Engineer: The target is Microvirga phosphomevalonate kinase, possibly just one domain: MTTFKIKSFADLEACFDEITEERLQDTARLLSSKGATDEEIRAEIAIQRQQFDRVKAEATGTARRGGESLQ

The starting nanobody, numbered sequentially, is: QVQLQESGGGLVQAGGSLRLSCAASGSISGFYSMGWYRQAPGKQREFVAISFLGRAAYAGSVKGRFTISRDNAKNTVYLQMNSLEPEDTAVYYCNVGGVSGSYWGQGTQVTVSA

Structure prediction before any mutation:
């Protein structure tokens, strides 16, 4: 799962989602190993998910809108 | 704000190789996403390659021929393009994305002659 082959926008969106979930699981495990409470973990996960979803939206939205959206 | 500058484009014969560079005016180590897109005349921009959270994805038409990479010390994103075909002719754009926003370069022309 280190490299994806993308045939459609849906594939690209799914790729972002899969990578996001893997990273969030890694974040949760790391925070738990350092003694974070469930509340602290949920808060950090929520922040990271929002950031990653914004990056996904920009990457996939720009590809859909075409070249003139770069201005 | 981060400014991106692409370079390394040019004219090349089919079967040849080019390495595109995208130099950033600041650190890229904090960006979650780096990518390359291309636009041929009269066509919509298309996805070429992306690196997101350390994982790479490629358009099917370029997988196995193109490789995205980065050098954080030089604040540069690369696209190594091998086995080039005339259909790869386009303006290539780099993009980075993270917490502070999404930024795009101005593009570099790649022309592959038969």
């Amino acid at each position: 799962m280190t490299t994806f082959k993308i045939k459609s926008f849906a594939d690209l969106e799914a790729c972002f989602d899969e990578i996001t979930e893997e990273r969030l699981q890694d974040t949760a495990r790391l925070l738990s190993s350092k003694g974070a409470t469930d509340e602290e973990i949920r808060a950090e996960i929520a922040i990271q998910r929002q950031q990653f979803d914004r990056v996904k939206a920009e990457a996939t939205g720009t590809a859909r809108r075409g070249g003139e959206s770069l201005q | 704000q981060v400014q991106l500058q692409e370079s390394g484009g040019g004219l090349v014969q089919a079967g040849g190789s080019l390495r595109l560079s995208c130099a950033a005016s600041g650190s890229i180590s904090g960006f979650y996403s780096m990518g390359w897109y291309r636009q041929a005349p009269g066509k919509q921009r298309e996805f070429v390659a992306i690196s997101f959270l350390g994982r790479a994805a490629y358009a099917g038409s370029v997988k196995g021929r193109f490789t995205i990479s980065r050098d954080n010390a030089k604040n540069t994103v690369y696209l190594q393009m091998n086995s080039l075909e005339p259909e790869d002719t386009a303006v290539y754009y780099c993009n980075v994305g993270g917490v502070s926003g999404s930024y795009w370069g101005q593009g570099t022309q790649v022309t592959v002659s038969a």

Analyst: All structures and binding effects here are predicted from modelled interfaces, not measured.

Engineer: Evaluate Ala56Leu with Ser102Thr. In the binder's CDR2, Ala56 grazes target Thr3 and Phe4; in CDR3, Ser102 meets target Glu58.

Analyst: It probably matches the starting design, which remains the running best. Leu56 hydrogen-bonds to Phe4 through backbone atoms, which needs no particular side chain, and Thr102 keeps the Glu58 contact.

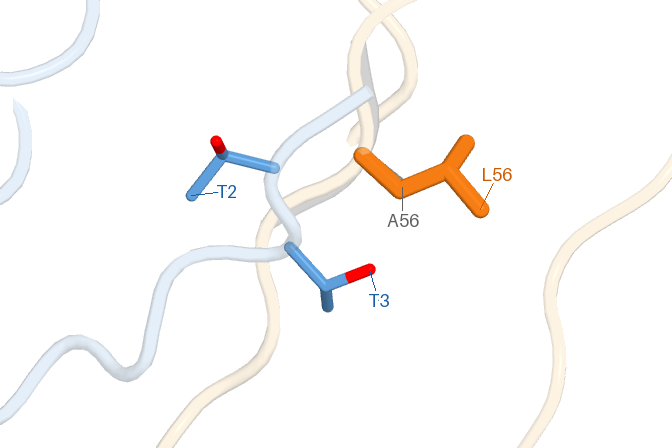
Ala56Leu near target Thr2 and Thr3, with the old side chain gray, the new orange and target residues blue. These views use one predicted model apiece and draw its polar contacts as dashes; the text follows the consensus of the predictions, so the two can differ.

Engineer: True or false: Ala56Ile with Ser100Gln changes binding very little. CDR3's Ser100 has no stable target contact.

Analyst: False; predicted binding improves, making this the running best. Neither new residue holds a steady contact, and other contacts are both gained and lost, so they don't explain the improvement.

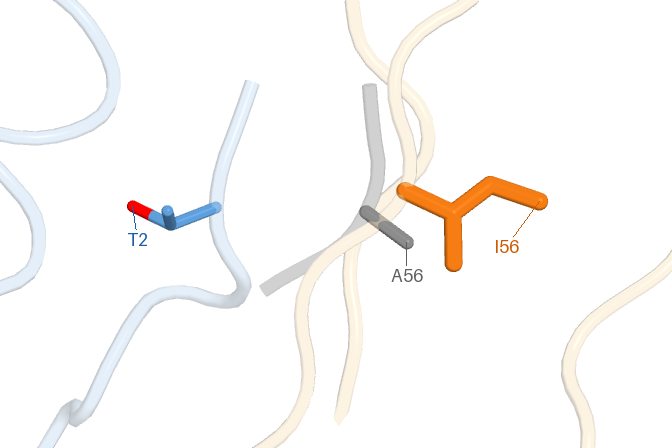
Ala56Ile near target Thr2.

Engineer: If we introduce Ala59Pro and Val99Phe, should we expect improvement? Ala59 in CDR2 brushes target Ile6, and Val99 in CDR3 brushes target Gln51.

Analyst: No, expect a large decline. Phe99 rests against Gln51, but the binder's framework Tyr37 loses target Phe9 and Leu12. Proline's rigidity or phenylalanine's bulk may disturb the fit.

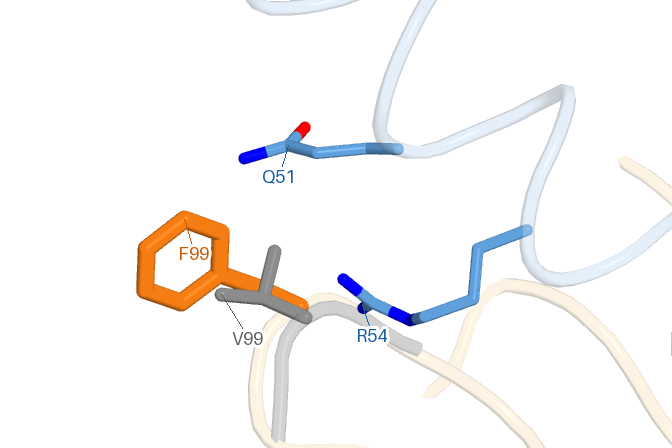
Val99Phe beside target Gln51 and Arg54.

Engineer: Evaluate Tyr32Ile with Arg55Ala. CDR1's Tyr32 lies against target Phe52 and Val55; CDR2's Arg55 touches target Met1 and Ile19 and salt-bridges Glu22.

Analyst: It probably falls far below the running best. Ile32 keeps both partners, while Ala55 keeps only Ile19. Losing the charge pair is a plausible cause, though it isn't isolated.

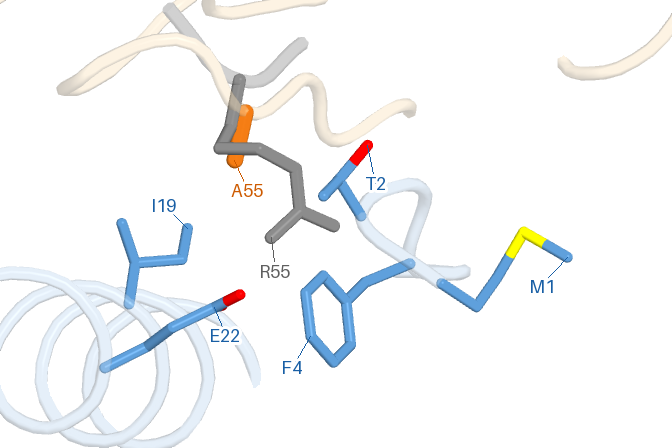
Arg55Ala near target Met1, Ile19 and Glu22.

Engineer: True or false: Leu53Trp with Gly97Leu changes little. CDR2's Leu53 nestles among target Ile19, Arg23 and Phe52; CDR3's Gly97 skims target Val55.

Analyst: False; predicted binding deteriorates sharply, and no reliable placement emerges. Both mutations add bulk, possibly more than these helices accommodate.

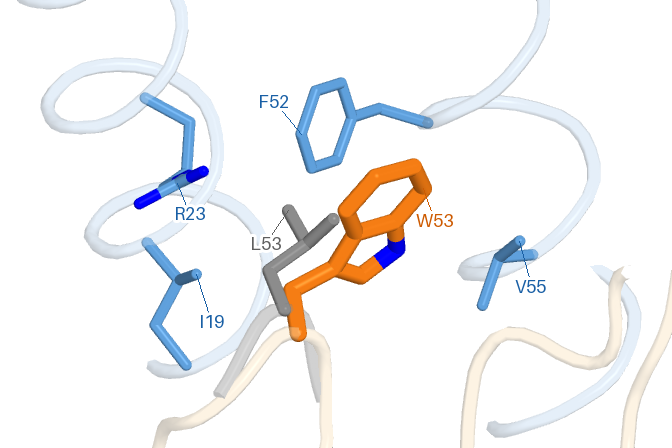
Leu53Trp among target Ile19, Arg23 and Phe52.

Engineer: Should we expect improvement from Tyr32Phe with Ser33Asn? Tyr32 covers target Phe52 and Val55, while Ser33 hardly reaches target Phe16 and Val55.

Analyst: Yes, improvement is expected, and this becomes the running best. Phe32 keeps both contacts without the hydroxyl, and Asn33 settles against Phe16 and Val55. The pair may cover this hydrophobic patch more snugly.

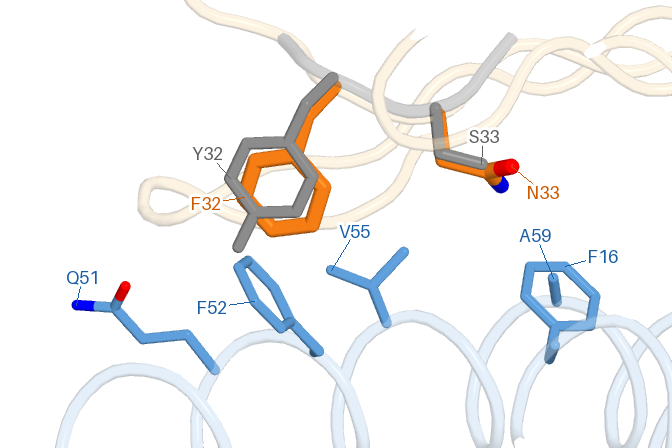
Tyr32Phe and Ser33Asn near target Phe16, Phe52 and Val55.

Engineer: Evaluate Ile50Tyr with Phe52Ile, both in CDR2. Ile50 contacts target Leu12 and Phe16; the binder's Phe52 contacts target Phe16 and Ile19.

Analyst: It probably underperforms badly, with no dependable binding position. Moving the aromatic ring may crowd one spot and leave a gap at the other, so shape seems to matter alongside hydrophobicity.

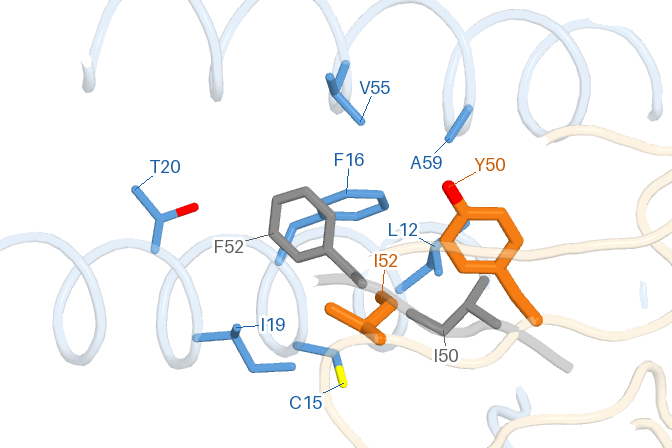
Ile50Tyr and Phe52Ile near target Leu12, Phe16 and Ile19.

Engineer: True or false: Leu53Ser with Ser102Arg changes little. Besides its packing, Leu53 now hydrogen-bonds to target Arg23 through its backbone; Ser102 hydrogen-bonds to target Glu58.

Analyst: False; predicted binding deteriorates greatly, leaving the arrangement uncertain. Serine gives up leucine's nonpolar surface, and arginine may be too long here despite complementing Glu58's charge.

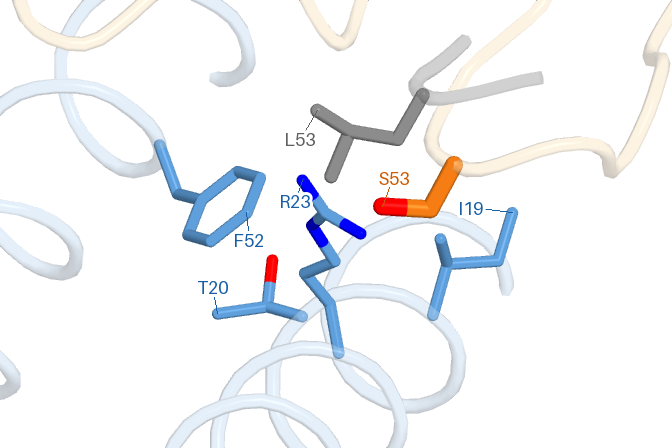
Leu53Ser near target Ile19, Arg23 and Phe52.

Engineer: Would Asn33Gln with Asn95Arg improve things? Asn33 touches target Phe16 and Val55; CDR3's Asn95 just reaches target Ala59.

Analyst: No, expect a steep decline. Arg95 forms a salt bridge with target Glu58, but Gln33 trades Phe16 for Ala59, and the binder's Tyr37 loses target Phe9 and Ala63. The charge pair apparently cannot offset the disrupted packing.

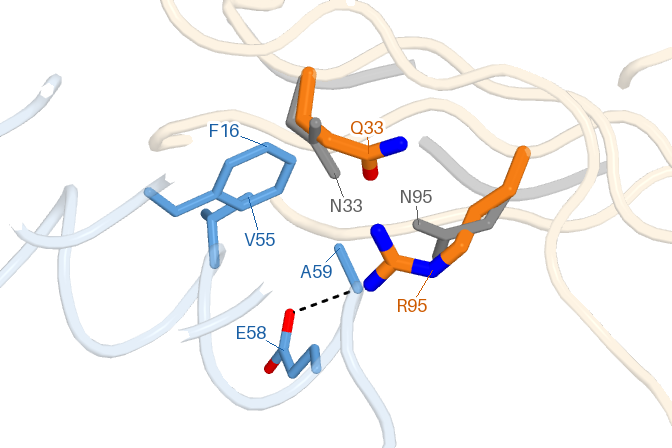
Asn33Gln and Asn95Arg near target Phe16, Glu58 and Ala59.

Engineer: Evaluate Phe32Leu with Asn33Ser. The old residues share target Val55, with Phe32 also on target Phe52 and Asn33 on Phe16.

Analyst: It probably underperforms the running best. Leu32 retains its partners, but Ser33 only grazes Phe16 and Val55. The smaller pair likely fills the patch less well.

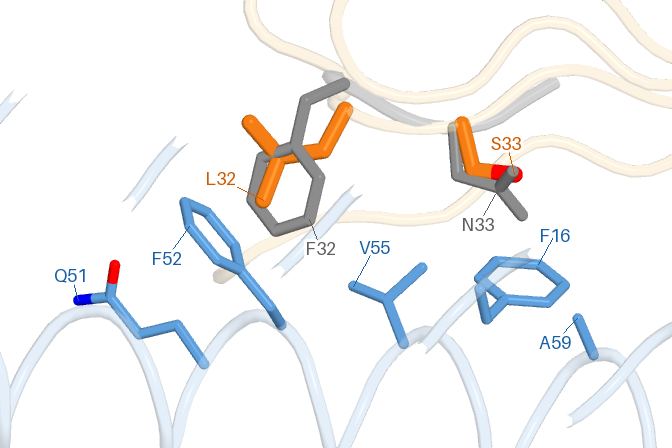
Phe32Leu and Asn33Ser near target Phe16, Phe52 and Val55.

Engineer: True or false: Phe32Gly with Asn95Arg changes little. This replaces the ring against target Phe52 and Val55, and the light touch on target Ala59.

Analyst: False; predicted binding drops heavily. Gly32 makes no lasting contact, neighboring Asn33 loses its partners, and Arg95 meets Ala59 without a salt bridge. The ring may support CDR1, though Arg95 also accompanied the earlier steep decline.

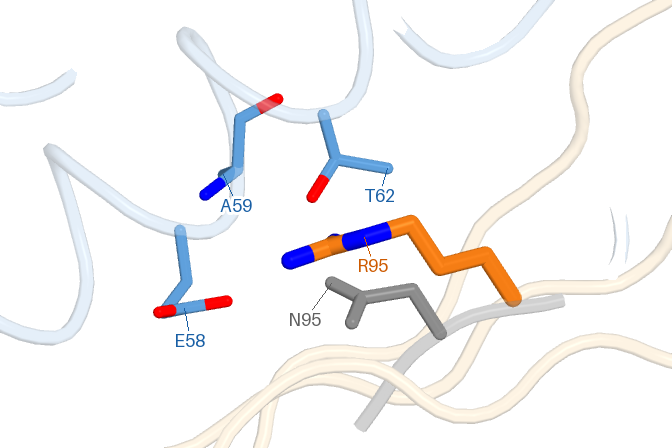
Asn95Arg near target Glu58, Ala59 and Thr62.

Engineer: Should Tyr58Leu with Gly98Tyr help? CDR2's Tyr58 lightly touches target Ile6, as CDR3's Gly98 does target Val55.

Analyst: No, expect a large decline. Leu58 gains target Thr3 and backbone hydrogen bonds with Phe4 and Ile6, yet Tyr98 adds little, and the binder's Ser102 loses its hydrogen bond to target Glu58. CDR3 may need glycine's flexibility.

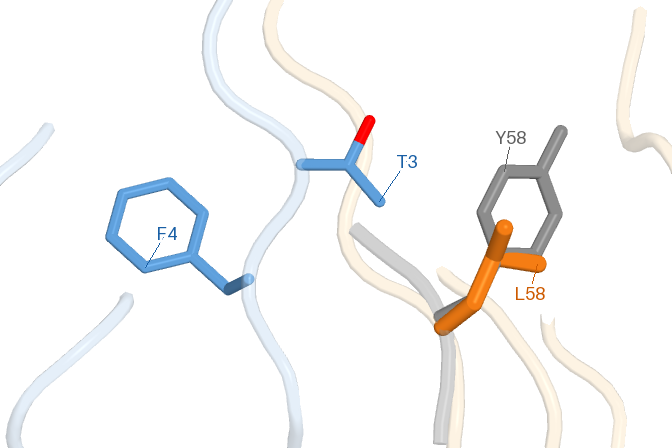
Tyr58Leu beside target Thr3 and Phe4.

Engineer: Evaluate Phe32Trp with Leu53Ile. Both old residues touch target Phe52; Phe32 also meets target Val55, and Leu53 target Ile19 and Arg23.

Analyst: It probably does far worse, and the binder shifts position. Trp32 adds target Gln51, but Ile53 keeps only Arg23, without the backbone hydrogen bond. The larger ring or altered branching could be responsible.

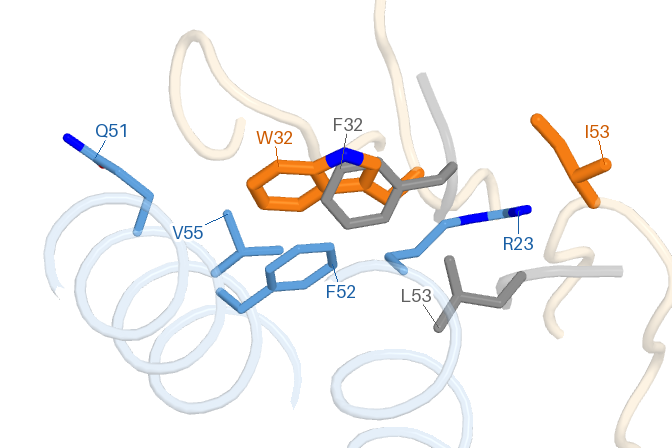
Phe32Trp and Leu53Ile near target Arg23, Gln51 and Phe52, with the old binder overlaid on the new pose.

Engineer: True or false: Leu53Glu with Arg55Tyr changes little. Both old residues touch target Ile19, and Arg55 pairs with target Glu22.

Analyst: False; predicted binding deteriorates severely, with no trustworthy complex. Glutamate brings charge to a largely nonpolar site and tyrosine cannot form the salt bridge; either could hurt.

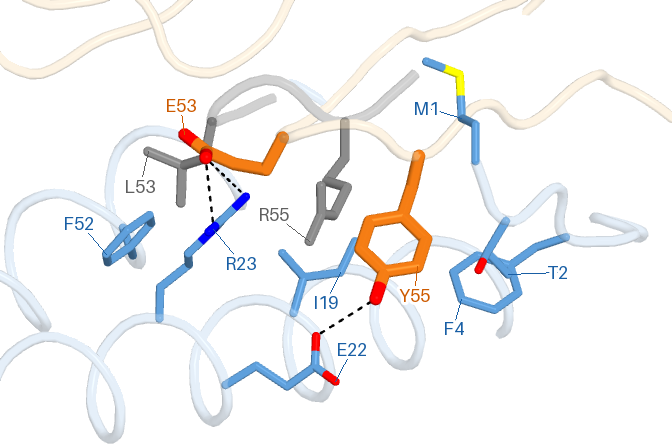
Leu53Glu and Arg55Tyr near target Ile19, Glu22 and Arg23.

Engineer: If we introduce Tyr58Phe and Val99Thr, should we expect improvement? Tyr58 brushes target Ile6, and Val99 leans on target Gln51.

Analyst: No, expect no meaningful change, so the running best stays. Phe58 remains peripheral, while Thr99 keeps Gln51 and adds a backbone hydrogen bond to target Arg54. Preserving both shapes probably makes this tolerable.

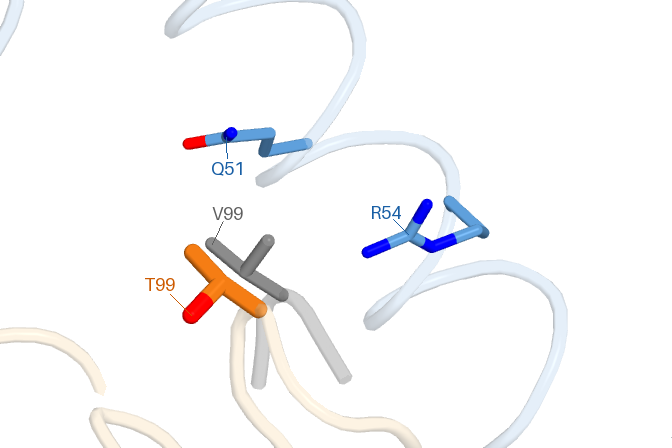
Val99Thr beside target Gln51 and Arg54.

Engineer: Evaluate Arg55Val with Gly98Leu. Arg55 contacts target Met1, Ile19 and Glu22; Gly98 skims target Val55.

Analyst: It probably underperforms by a wide margin, and its placement is unresolved. Valine cannot pair with Glu22, and leucine may constrain CDR3; their effects can't be separated.

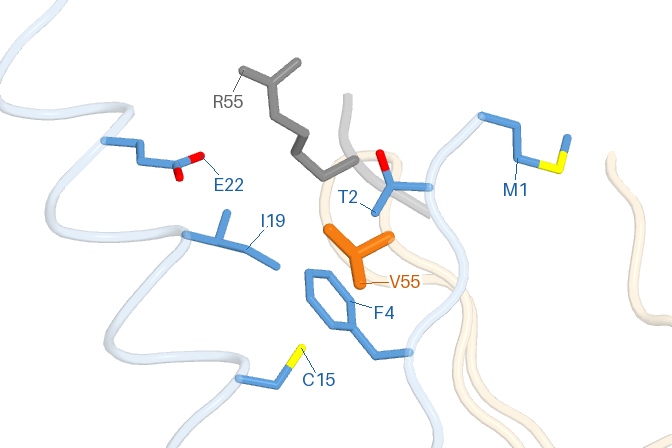
Arg55Val near target Met1, Ile19 and Glu22.

Engineer: True or false: Asn33Tyr with Ser102Ala changes little. Asn33 sits against target Phe16 and Val55; Ser102 hydrogen-bonds to target Glu58.

Analyst: False; predicted binding deteriorates. Tyr33 adds target Ala59 and Ala102 bonds to Glu58 through its backbone, but the binder's framework Trp104 loses target Ala59 and Ala63. Tyrosine may be crowding it out.

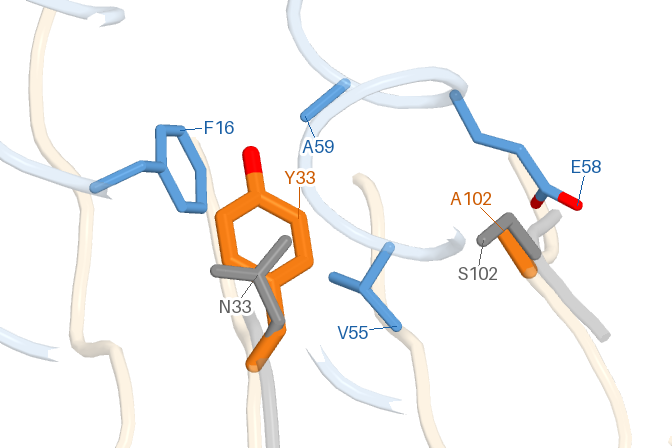
Asn33Tyr and Ser102Ala near target Phe16, Val55, Glu58 and Ala59.

Engineer: Would Gly97Pro with Gly98Ala bring improvement? Both glycines only graze target Val55.

Analyst: No, expect a major decline, with no convincing docked structure. Glycine permits backbone angles and close approaches that other residues resist, which this loop may require.

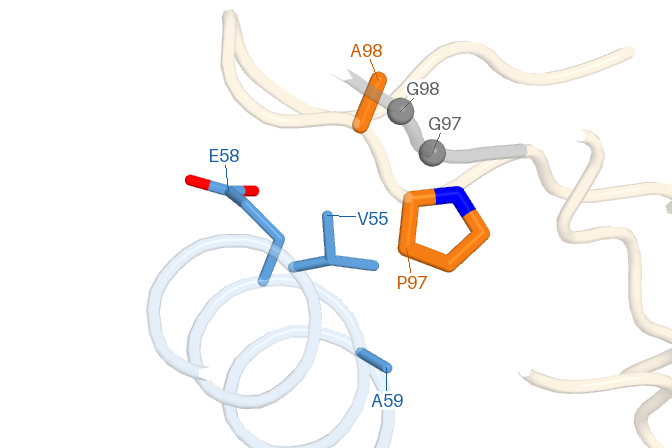
Gly97Pro and Gly98Ala near target Val55, Glu58 and Ala59.

Engineer: Evaluate Phe32Tyr with Asn33Tyr. The old pair covers target Phe16, Phe52 and Val55.

Analyst: It probably underperforms the running best. Tyr32 hydrogen-bonds to target Gln51's backbone and Tyr33 reaches Ala59, but the binder's Trp104 again loses target Ala63. That repetition suggests tyrosine is oversized at position 33.

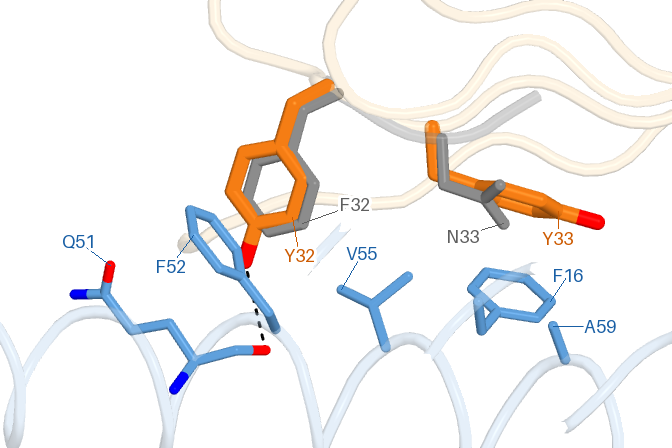
Phe32Tyr and Asn33Tyr near target Phe16, Gln51, Val55 and Ala59.

Engineer: Which design is best overall?

Analyst: The one carrying Tyr32Phe, Ser33Asn, Ala56Ile and Ser100Gln, with a confidently modelled interface and predicted binding far better than the start: QVQLQESGGGLVQAGGSLRLSCAASGSISGFFNMGWYRQAPGKQREFVAISFLGRIAYAGSVKGRFTISRDNAKNTVYLQMNSLEPEDTAVYYCNVGGVQGSYWGQGTQVTVSA

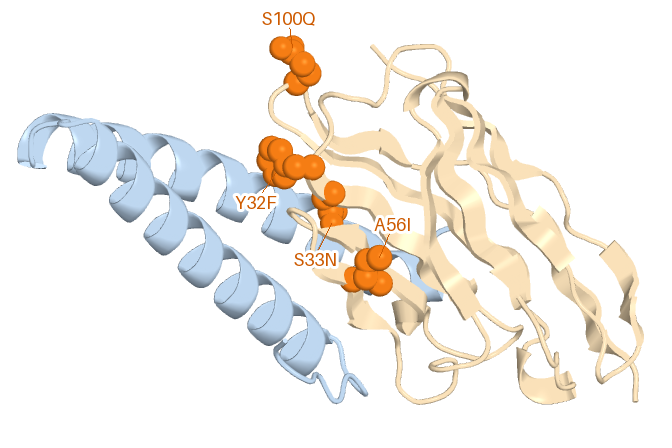
The final complex, target pale blue and binder pale orange, with mutated side chains as orange spheres.

Engineer: What does this target want from a binder?

Analyst: The predictions favor closely fitted coverage of its hydrophobic helical face. In the binder, that means aromatic Phe32 and compact Asn33 over target Phe16, Phe52 and Val55, and nonpolar Ile50, Phe52 and Leu53 along target Leu12, Phe16 and Ile19. The binder's framework Tyr37, Arg45, Phe47 and Trp104 extend the contact, though they were never varied. Polar support comes from binder Arg55 pairing with target Glu22, and a small residue at 102 beside target Glu58.

Binder positions 56, 58 and 99 appear to accept conservative changes. The predictions argue against replacing Leu53, Arg55, Gly97 or Gly98, enlarging Asn33, or putting arginine at 95, and they show that added contacts need not mean a better design. Because every mutant changes two residues, each single-position preference remains an inference.